Target: AAA family ATPase from Actinomycetes

Target sequence: MIVLSGRPGTGKTTIAREIARRLGACYLRVDAAETALARVGVEVGVGGYAVVHELAVSNLLLGSTVVVDAVNPVAEARASWRDAADRAEARLVNVETALPDPEEHRRRVESRTADIPGHVVPSWEDVEHGEWQPWDVQRDGDRLLVDTTDTASATAQVLDALRAGASPATTSGAGAPPSCSPARKA

Starting minibinder sequence: VLTDEEEDRFLLVENPELFRGHPRLGRMAAAHAAVRAAYGGDSGSPLVRFQRRLFRRAFRRYEAQ

All structures and outcomes described here were computed by a model, and none was measured experimentally.

## Trial 1: R27->Y, P46->M, R57->Y

Grafting these mutations onto the starting design loosened its predicted grip, so the start remained the incumbent. Binder Y27 still lay against target E43, and M46 kept proline's contacts with target A79, S80 and D83. Y57, however, gave up arginine's salt bridge to target E131 and its hydrogen bond to the H129 backbone, a plausible source of the loss.

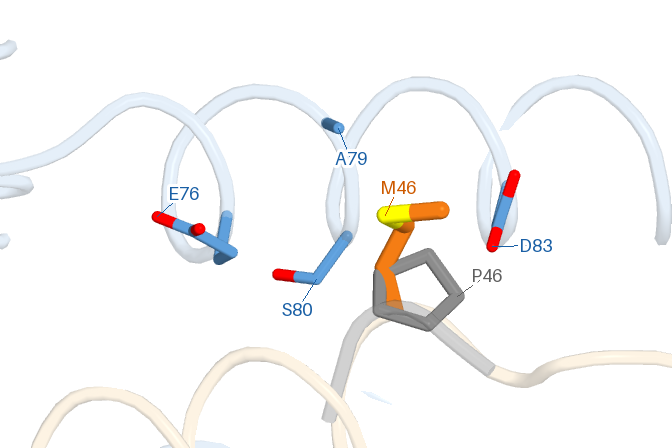
P46->M beside target E76, A79, S80 and D83, with the old side chain gray, the new one orange and target residues blue. The close-ups each come from a single predicted structure, whose polar contacts are dashed; only those that persist from model to model count as bonds in the text.

## Trial 2: F50->N, R53->F, L54->D

Given these mutations, the model expected greatly diminished binding and could not place the binder reliably. In the incumbent, F50 sat among target V46, Y49, V74, E76 and A77, R53 formed salt bridges with target E76 and E131, and L54 covered target G45. Removing hydrophobic bulk and positive charge together probably undermined helix 4, the binder's main contact surface.

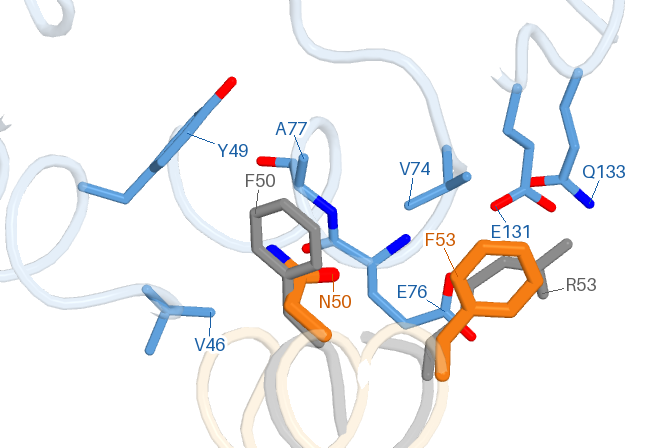
F50->N and R53->F laid onto the incumbent's pose, near target V46, Y49, V74, E76 and E131.

## Trial 3: P46->W, R49->H

With this pair, the binder was predicted to hold the target far more loosely. No dependable pose emerged. Binder P46 had fitted against target A79, S80 and D83, where tryptophan may have been too bulky, while histidine offered less reach and charge than R49 beside target E76.

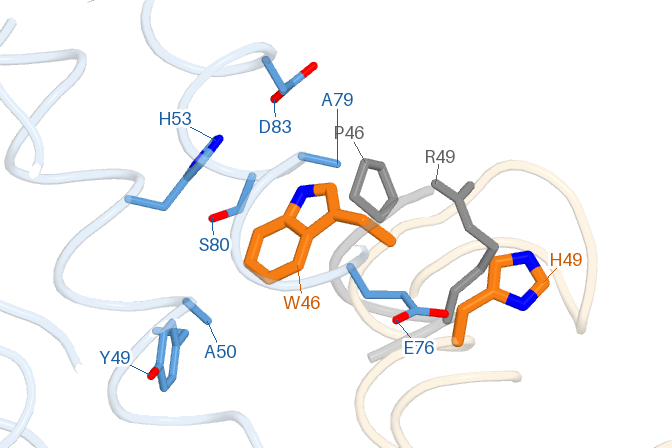
P46->W and R49->H near target H53, E76, A79, S80 and D83.

## Trial 4: R36->Y, Y39->N, F50->L

In the modelled complex, this variant reduced affinity. Binder position 36 made no lasting contact either way. N39 lost tyrosine's packing against target A50 and its hydrogen bond to E54, and L50 no longer reached target V74, suggesting that leucine underfilled the phenylalanine site. Binder R57 also lost its hydrogen bond to target H129.

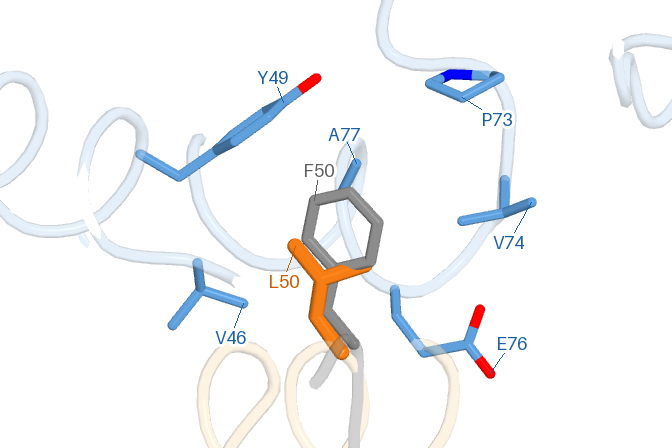
F50->L among target V46, Y49, V74, E76 and A77.

## Trial 5: Y39->D, P46->R, R53->T

Adding these mutations to the incumbent sharply weakened its predicted grip and left its placement uncertain. Binder D39 put a negative charge where tyrosine had bonded to target E54, and T53 removed the charge that had paired with target E76 and E131. Both probably suited this acidic surface poorly, though replacing the compact binder P46 may also have mattered.

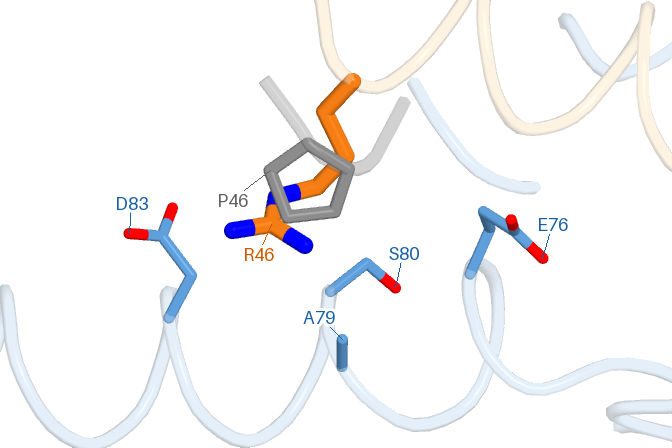
P46->R beside target E76, A79, S80 and D83.

## Trial 6: M28->H, Y39->N, F50->L

The model expected diminished binding from this set. Binder position 28 only grazed target E43 before and after. As in trial 4, N39 fell out of contact and L50 missed target V74, while binder R57 lost its bond to target H129 and its packing against E131. The repetition implicated the shared mutations without separating them.

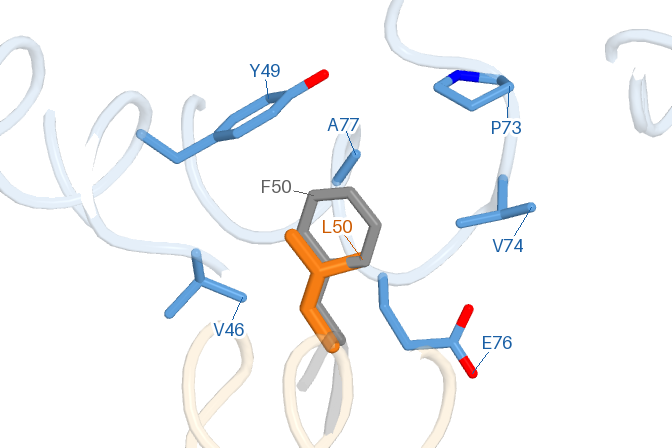
F50->L with target V46, Y49, P73, V74, E76 and A77.

## Trial 7: A31->L, Y39->K

Carrying this pair, the binder was predicted to bind more tightly and became the incumbent. The larger L31 reached target G45, whereas alanine had merely brushed target E43. Along the same helix, binder R24 gained a salt bridge to E43 and M28 settled against it, suggesting that helix 3 sat better on this target loop.

The gain came despite apparent costs. Binder K39 exchanged tyrosine's contacts for a position near the like-charged target R87, and binder R57 lost its hydrogen bond to target H129. Neither mutation was tested alone.

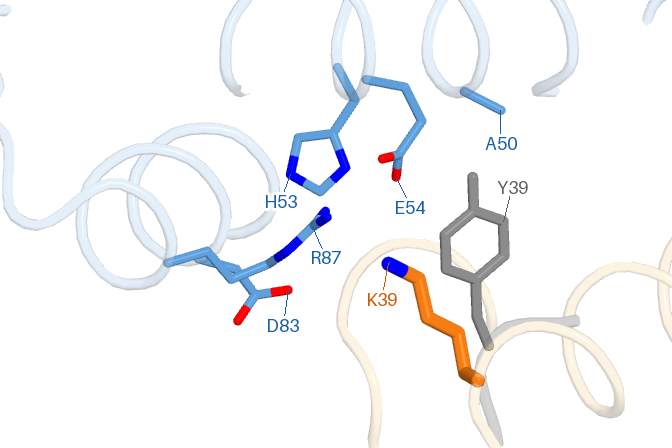
Y39->K near target A50, H53, E54, D83 and R87.

## Trial 8: R27->L, R49->H, F50->H

For the complex, this variant brought a large drop in predicted affinity. Its pose could not be trusted. The incumbent's R27 had formed a salt bridge with target E43, which leucine cannot do, and its R49 had rested on target E76. Histidine kept a ring at binder position 50, but perhaps one too small and polar for target V46, Y49 and V74.

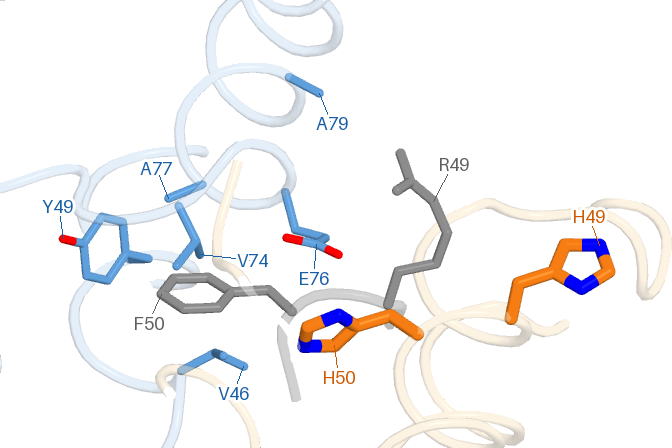
F50->H and R49->H laid onto the incumbent's pose, near target V46, Y49, V74 and E76.

## Trial 9: L18->A, F50->L, Q51->E

Grafted onto the incumbent, these mutations loosened its computed grip. Binder position 18 had no stable target contact, and E51 preserved glutamine's hydrogen bond to the backbone of target V46. L50 again fell short of target V74, which fitted a preference for phenylalanine, although the added negative charge or the smaller A18 could have contributed.

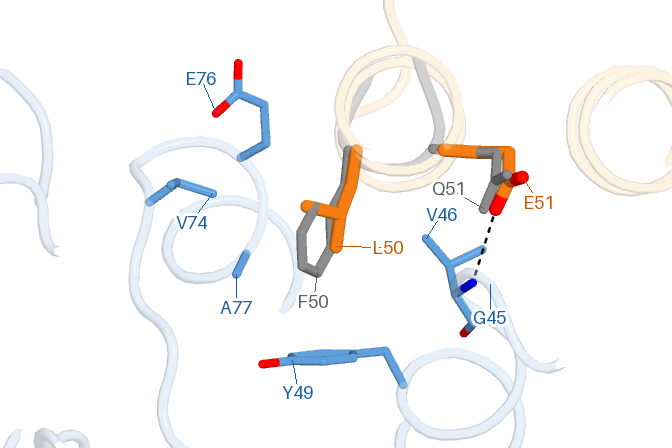
F50->L and Q51->E near target G45, V46, Y49 and V74.

## Trial 10: F10->R, S45->R

Given this pair, the model expected weaker binding. Binder R45, in a loop, only skimmed target D83, and binder L31 slid from target G45 to E43. Position 10 made no steady contact in either form, so the interface explained little. Losing F10 may have disturbed the binder's own packing.

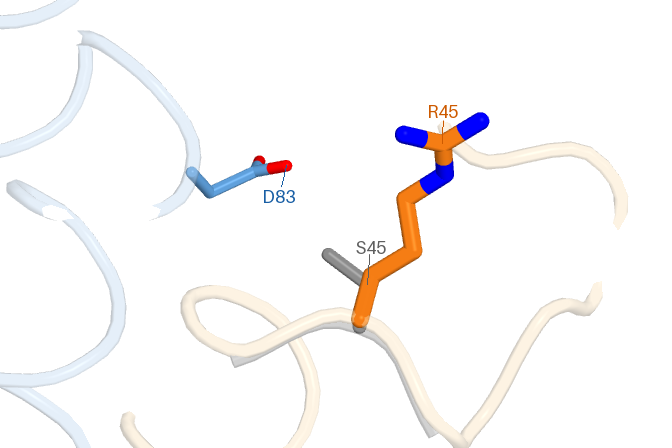
S45->R beside target D83.

## Trial 11: R27->N, L31->Y, R57->L

On this binder, these mutations meant much looser predicted binding, with no reliable pose. They removed the arginines that had paired with target E43 and E131, and put a large ring where binder L31 had met target G45. Lost charge pairing and crowding were both plausible causes.

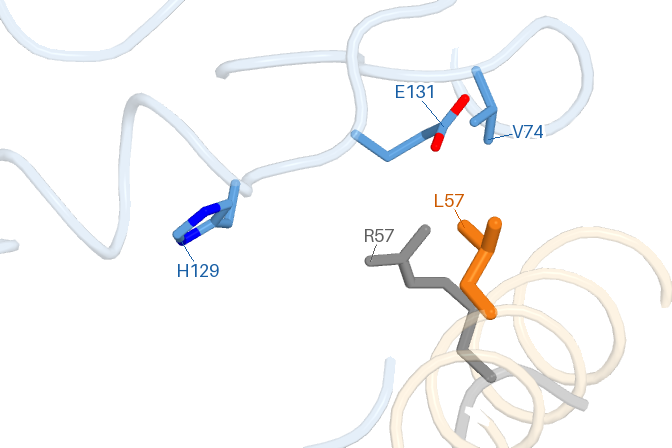
R57->L near target V74, H129 and E131.

## Trial 12: V35->H, L47->M

In complex with the target, this variant was computed to lower affinity. Yet binder H35 pressed against target V46, which valine had hardly reached, and M47 added target Y49 and H53 to leucine's contacts with V46 and A50. Binder L31 again moved from target G45 to E43. The contacts did not clearly explain the loss, and touching more of the target was evidently not enough.

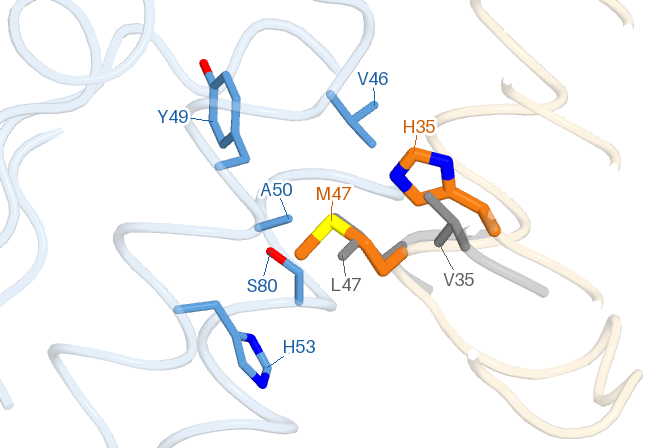
L47->M and V35->H near target V46, Y49, A50 and H53.

## Trial 13: L11->I, S45->R, E63->A

Introducing these mutations improved the predicted grip, and all were carried forward. This time binder R45 formed a salt bridge with target D83, and binder V35 regained its packing against target V46. Positions 11 and 63 made no lasting target contact, although removing E63 made the binder less negative, which may suit an acidic site. The salt bridge was an attractive explanation, but S45->R had also been part of the loss in trial 10, so the accompanying mutations mattered.

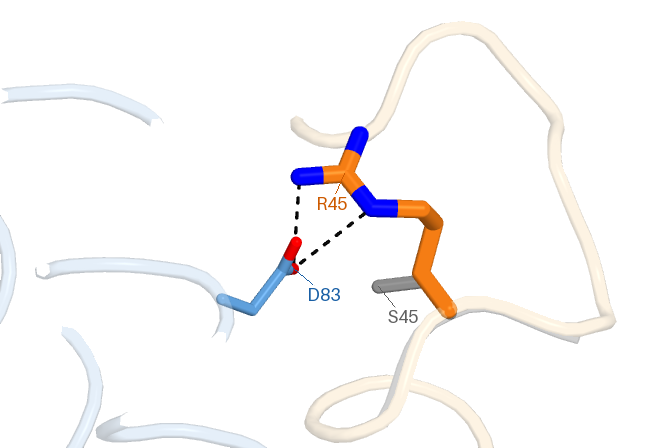
S45->R with target D83.

## Trial 14: R24->A, R49->A, L54->D

From these mutations the model expected far weaker binding, and it found no convincing placement. The alanines removed binder R24's salt bridge to target E43 and the long R49 side chain beside target E76. Aspartate put a charge where binder L54 had lain over target G45 and V46, probably a poor match for that nonpolar contact, as in trial 2.

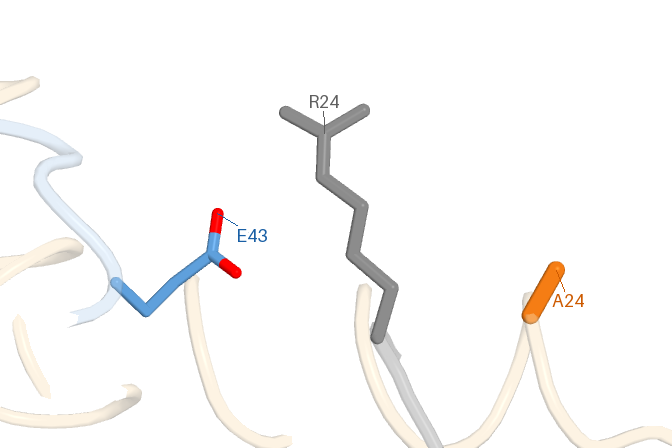
R24->A laid onto the incumbent's pose, beside target E43.

## Trial 15: R45->I, Q51->L

With this pair, the binder was modelled as binding much more loosely. Its position on the target was unresolved. Isoleucine could not replace binder R45's salt bridge to target D83, nor could leucine's side chain supply Q51's hydrogen bond to the target V46 backbone. These polar interactions may have helped hold helix 4 in register.

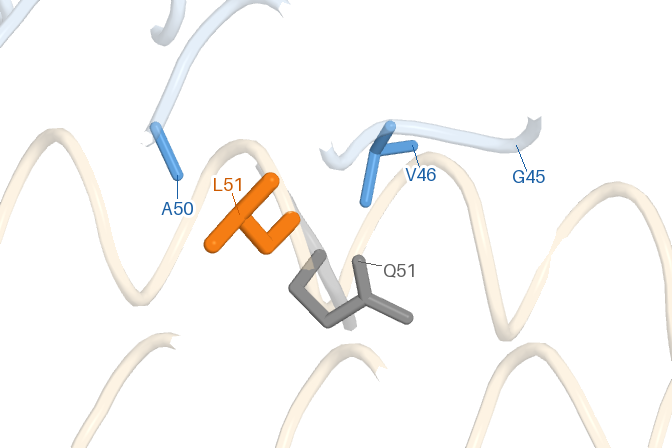
Q51->L near target G45, V46 and A50.

## Trial 16: M28->H, P46->F, R53->K

For the modelled complex, this variant was strongly affinity-reducing and gave no credible pose. Binder M28 had leaned on target E43. Lysine kept the charge at position 53 but may not have spanned target E76 and E131 as arginine did. Phenylalanine joined methionine, tryptophan and arginine as larger replacements for binder P46 in losing variants, always alongside other mutations.

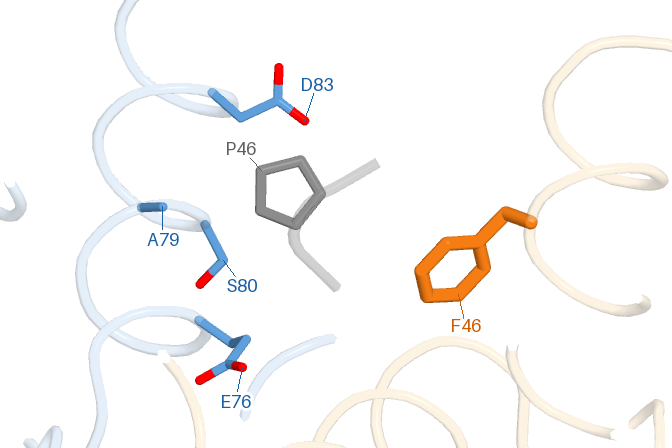
P46->F laid onto the incumbent's pose, beside target E76, A79, S80 and D83.

## Trial 17: F10->R, A58->M

Grafting this pair onto the incumbent greatly loosened its predicted grip. Neither position steadily touched the target, yet the pose shifted, and binder L31 and V35 came away from target G45 and V46, respectively. F10->R had also featured in the loss in trial 10, which suggested an indirect effect through the binder's fold.

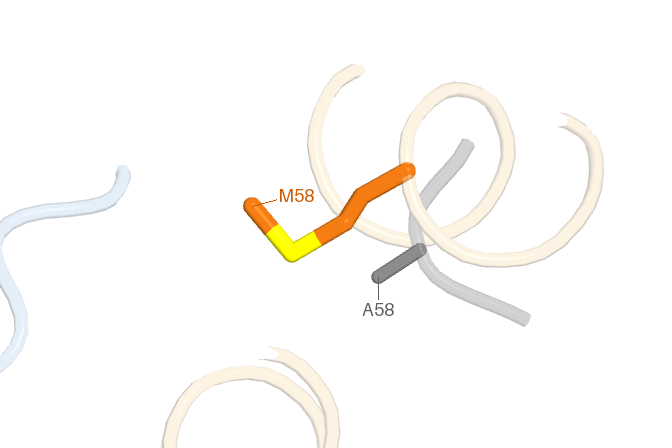
A58->M, with no target residue close enough to be drawn.

## Trial 18: G21->A, K39->H, A58->M

Given these mutations, the model expected improved binding, and the variant became the incumbent. None of the new side chains made a persistent target contact, and binder L31 lost its packing against target G45. Replacing binder K39 removed a positive charge near target R87, probably easing repulsion, while A21 may have steadied helix 2. M58 proved compatible with a gain, which pointed further toward F10->R as the problem in trial 17.

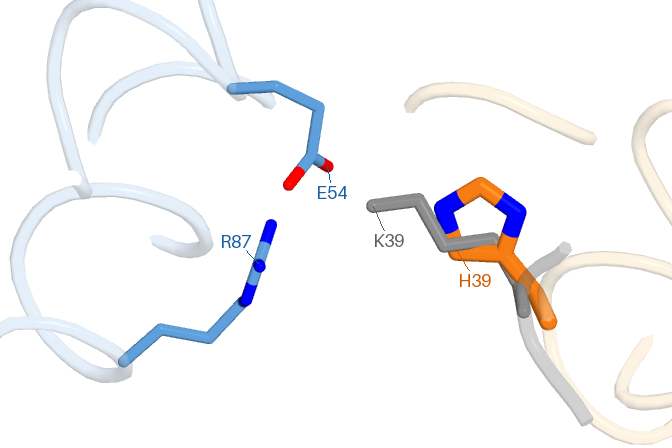
K39->H near target E54 and R87.

## The best design and what the target favored

The trial 18 variant was the best overall, with a confidently modelled interface and far stronger predicted binding than the start. It carried L11->I, G21->A, A31->L, Y39->H (by way of lysine), S45->R, A58->M and E63->A.

Final sequence: VLTDEEEDRFILVENPELFRAHPRLGRMAALHAAVRAAHGGDSGRPLVRFQRRLFRRMFRRYAAQ

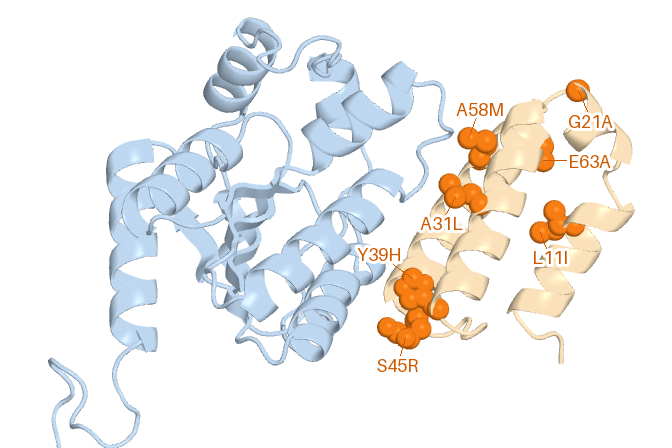
The final complex, with the target pale blue, the binder pale orange and side chains that differ from the start as orange spheres.

The predictions favored keeping the contact face of binder helix 4 intact. It needed an aromatic F50 among target V46, Y49, V74, E76 and A77, a compact P46 against target A79, S80 and D83, and nonpolar L47 and L54 alongside, with Q51 hydrogen-bonding to the target V46 backbone. On helix 3, hydrophobic M28 and V35 covered the target loop from E43 to V46.

Around that core, the predictions favored binder arginines facing target acids: R24 and R27 at E43, R45 at D83, R49 and R53 at E76, and R53 and R57 at E131. They disfavored variants that removed those arginines, shrank F50, enlarged P46, or put a charge at binder position 10 or 54. A mostly neutral residue appeared preferable to lysine near target R87. Because every trial combined mutations, each of these single-position preferences remained an inference.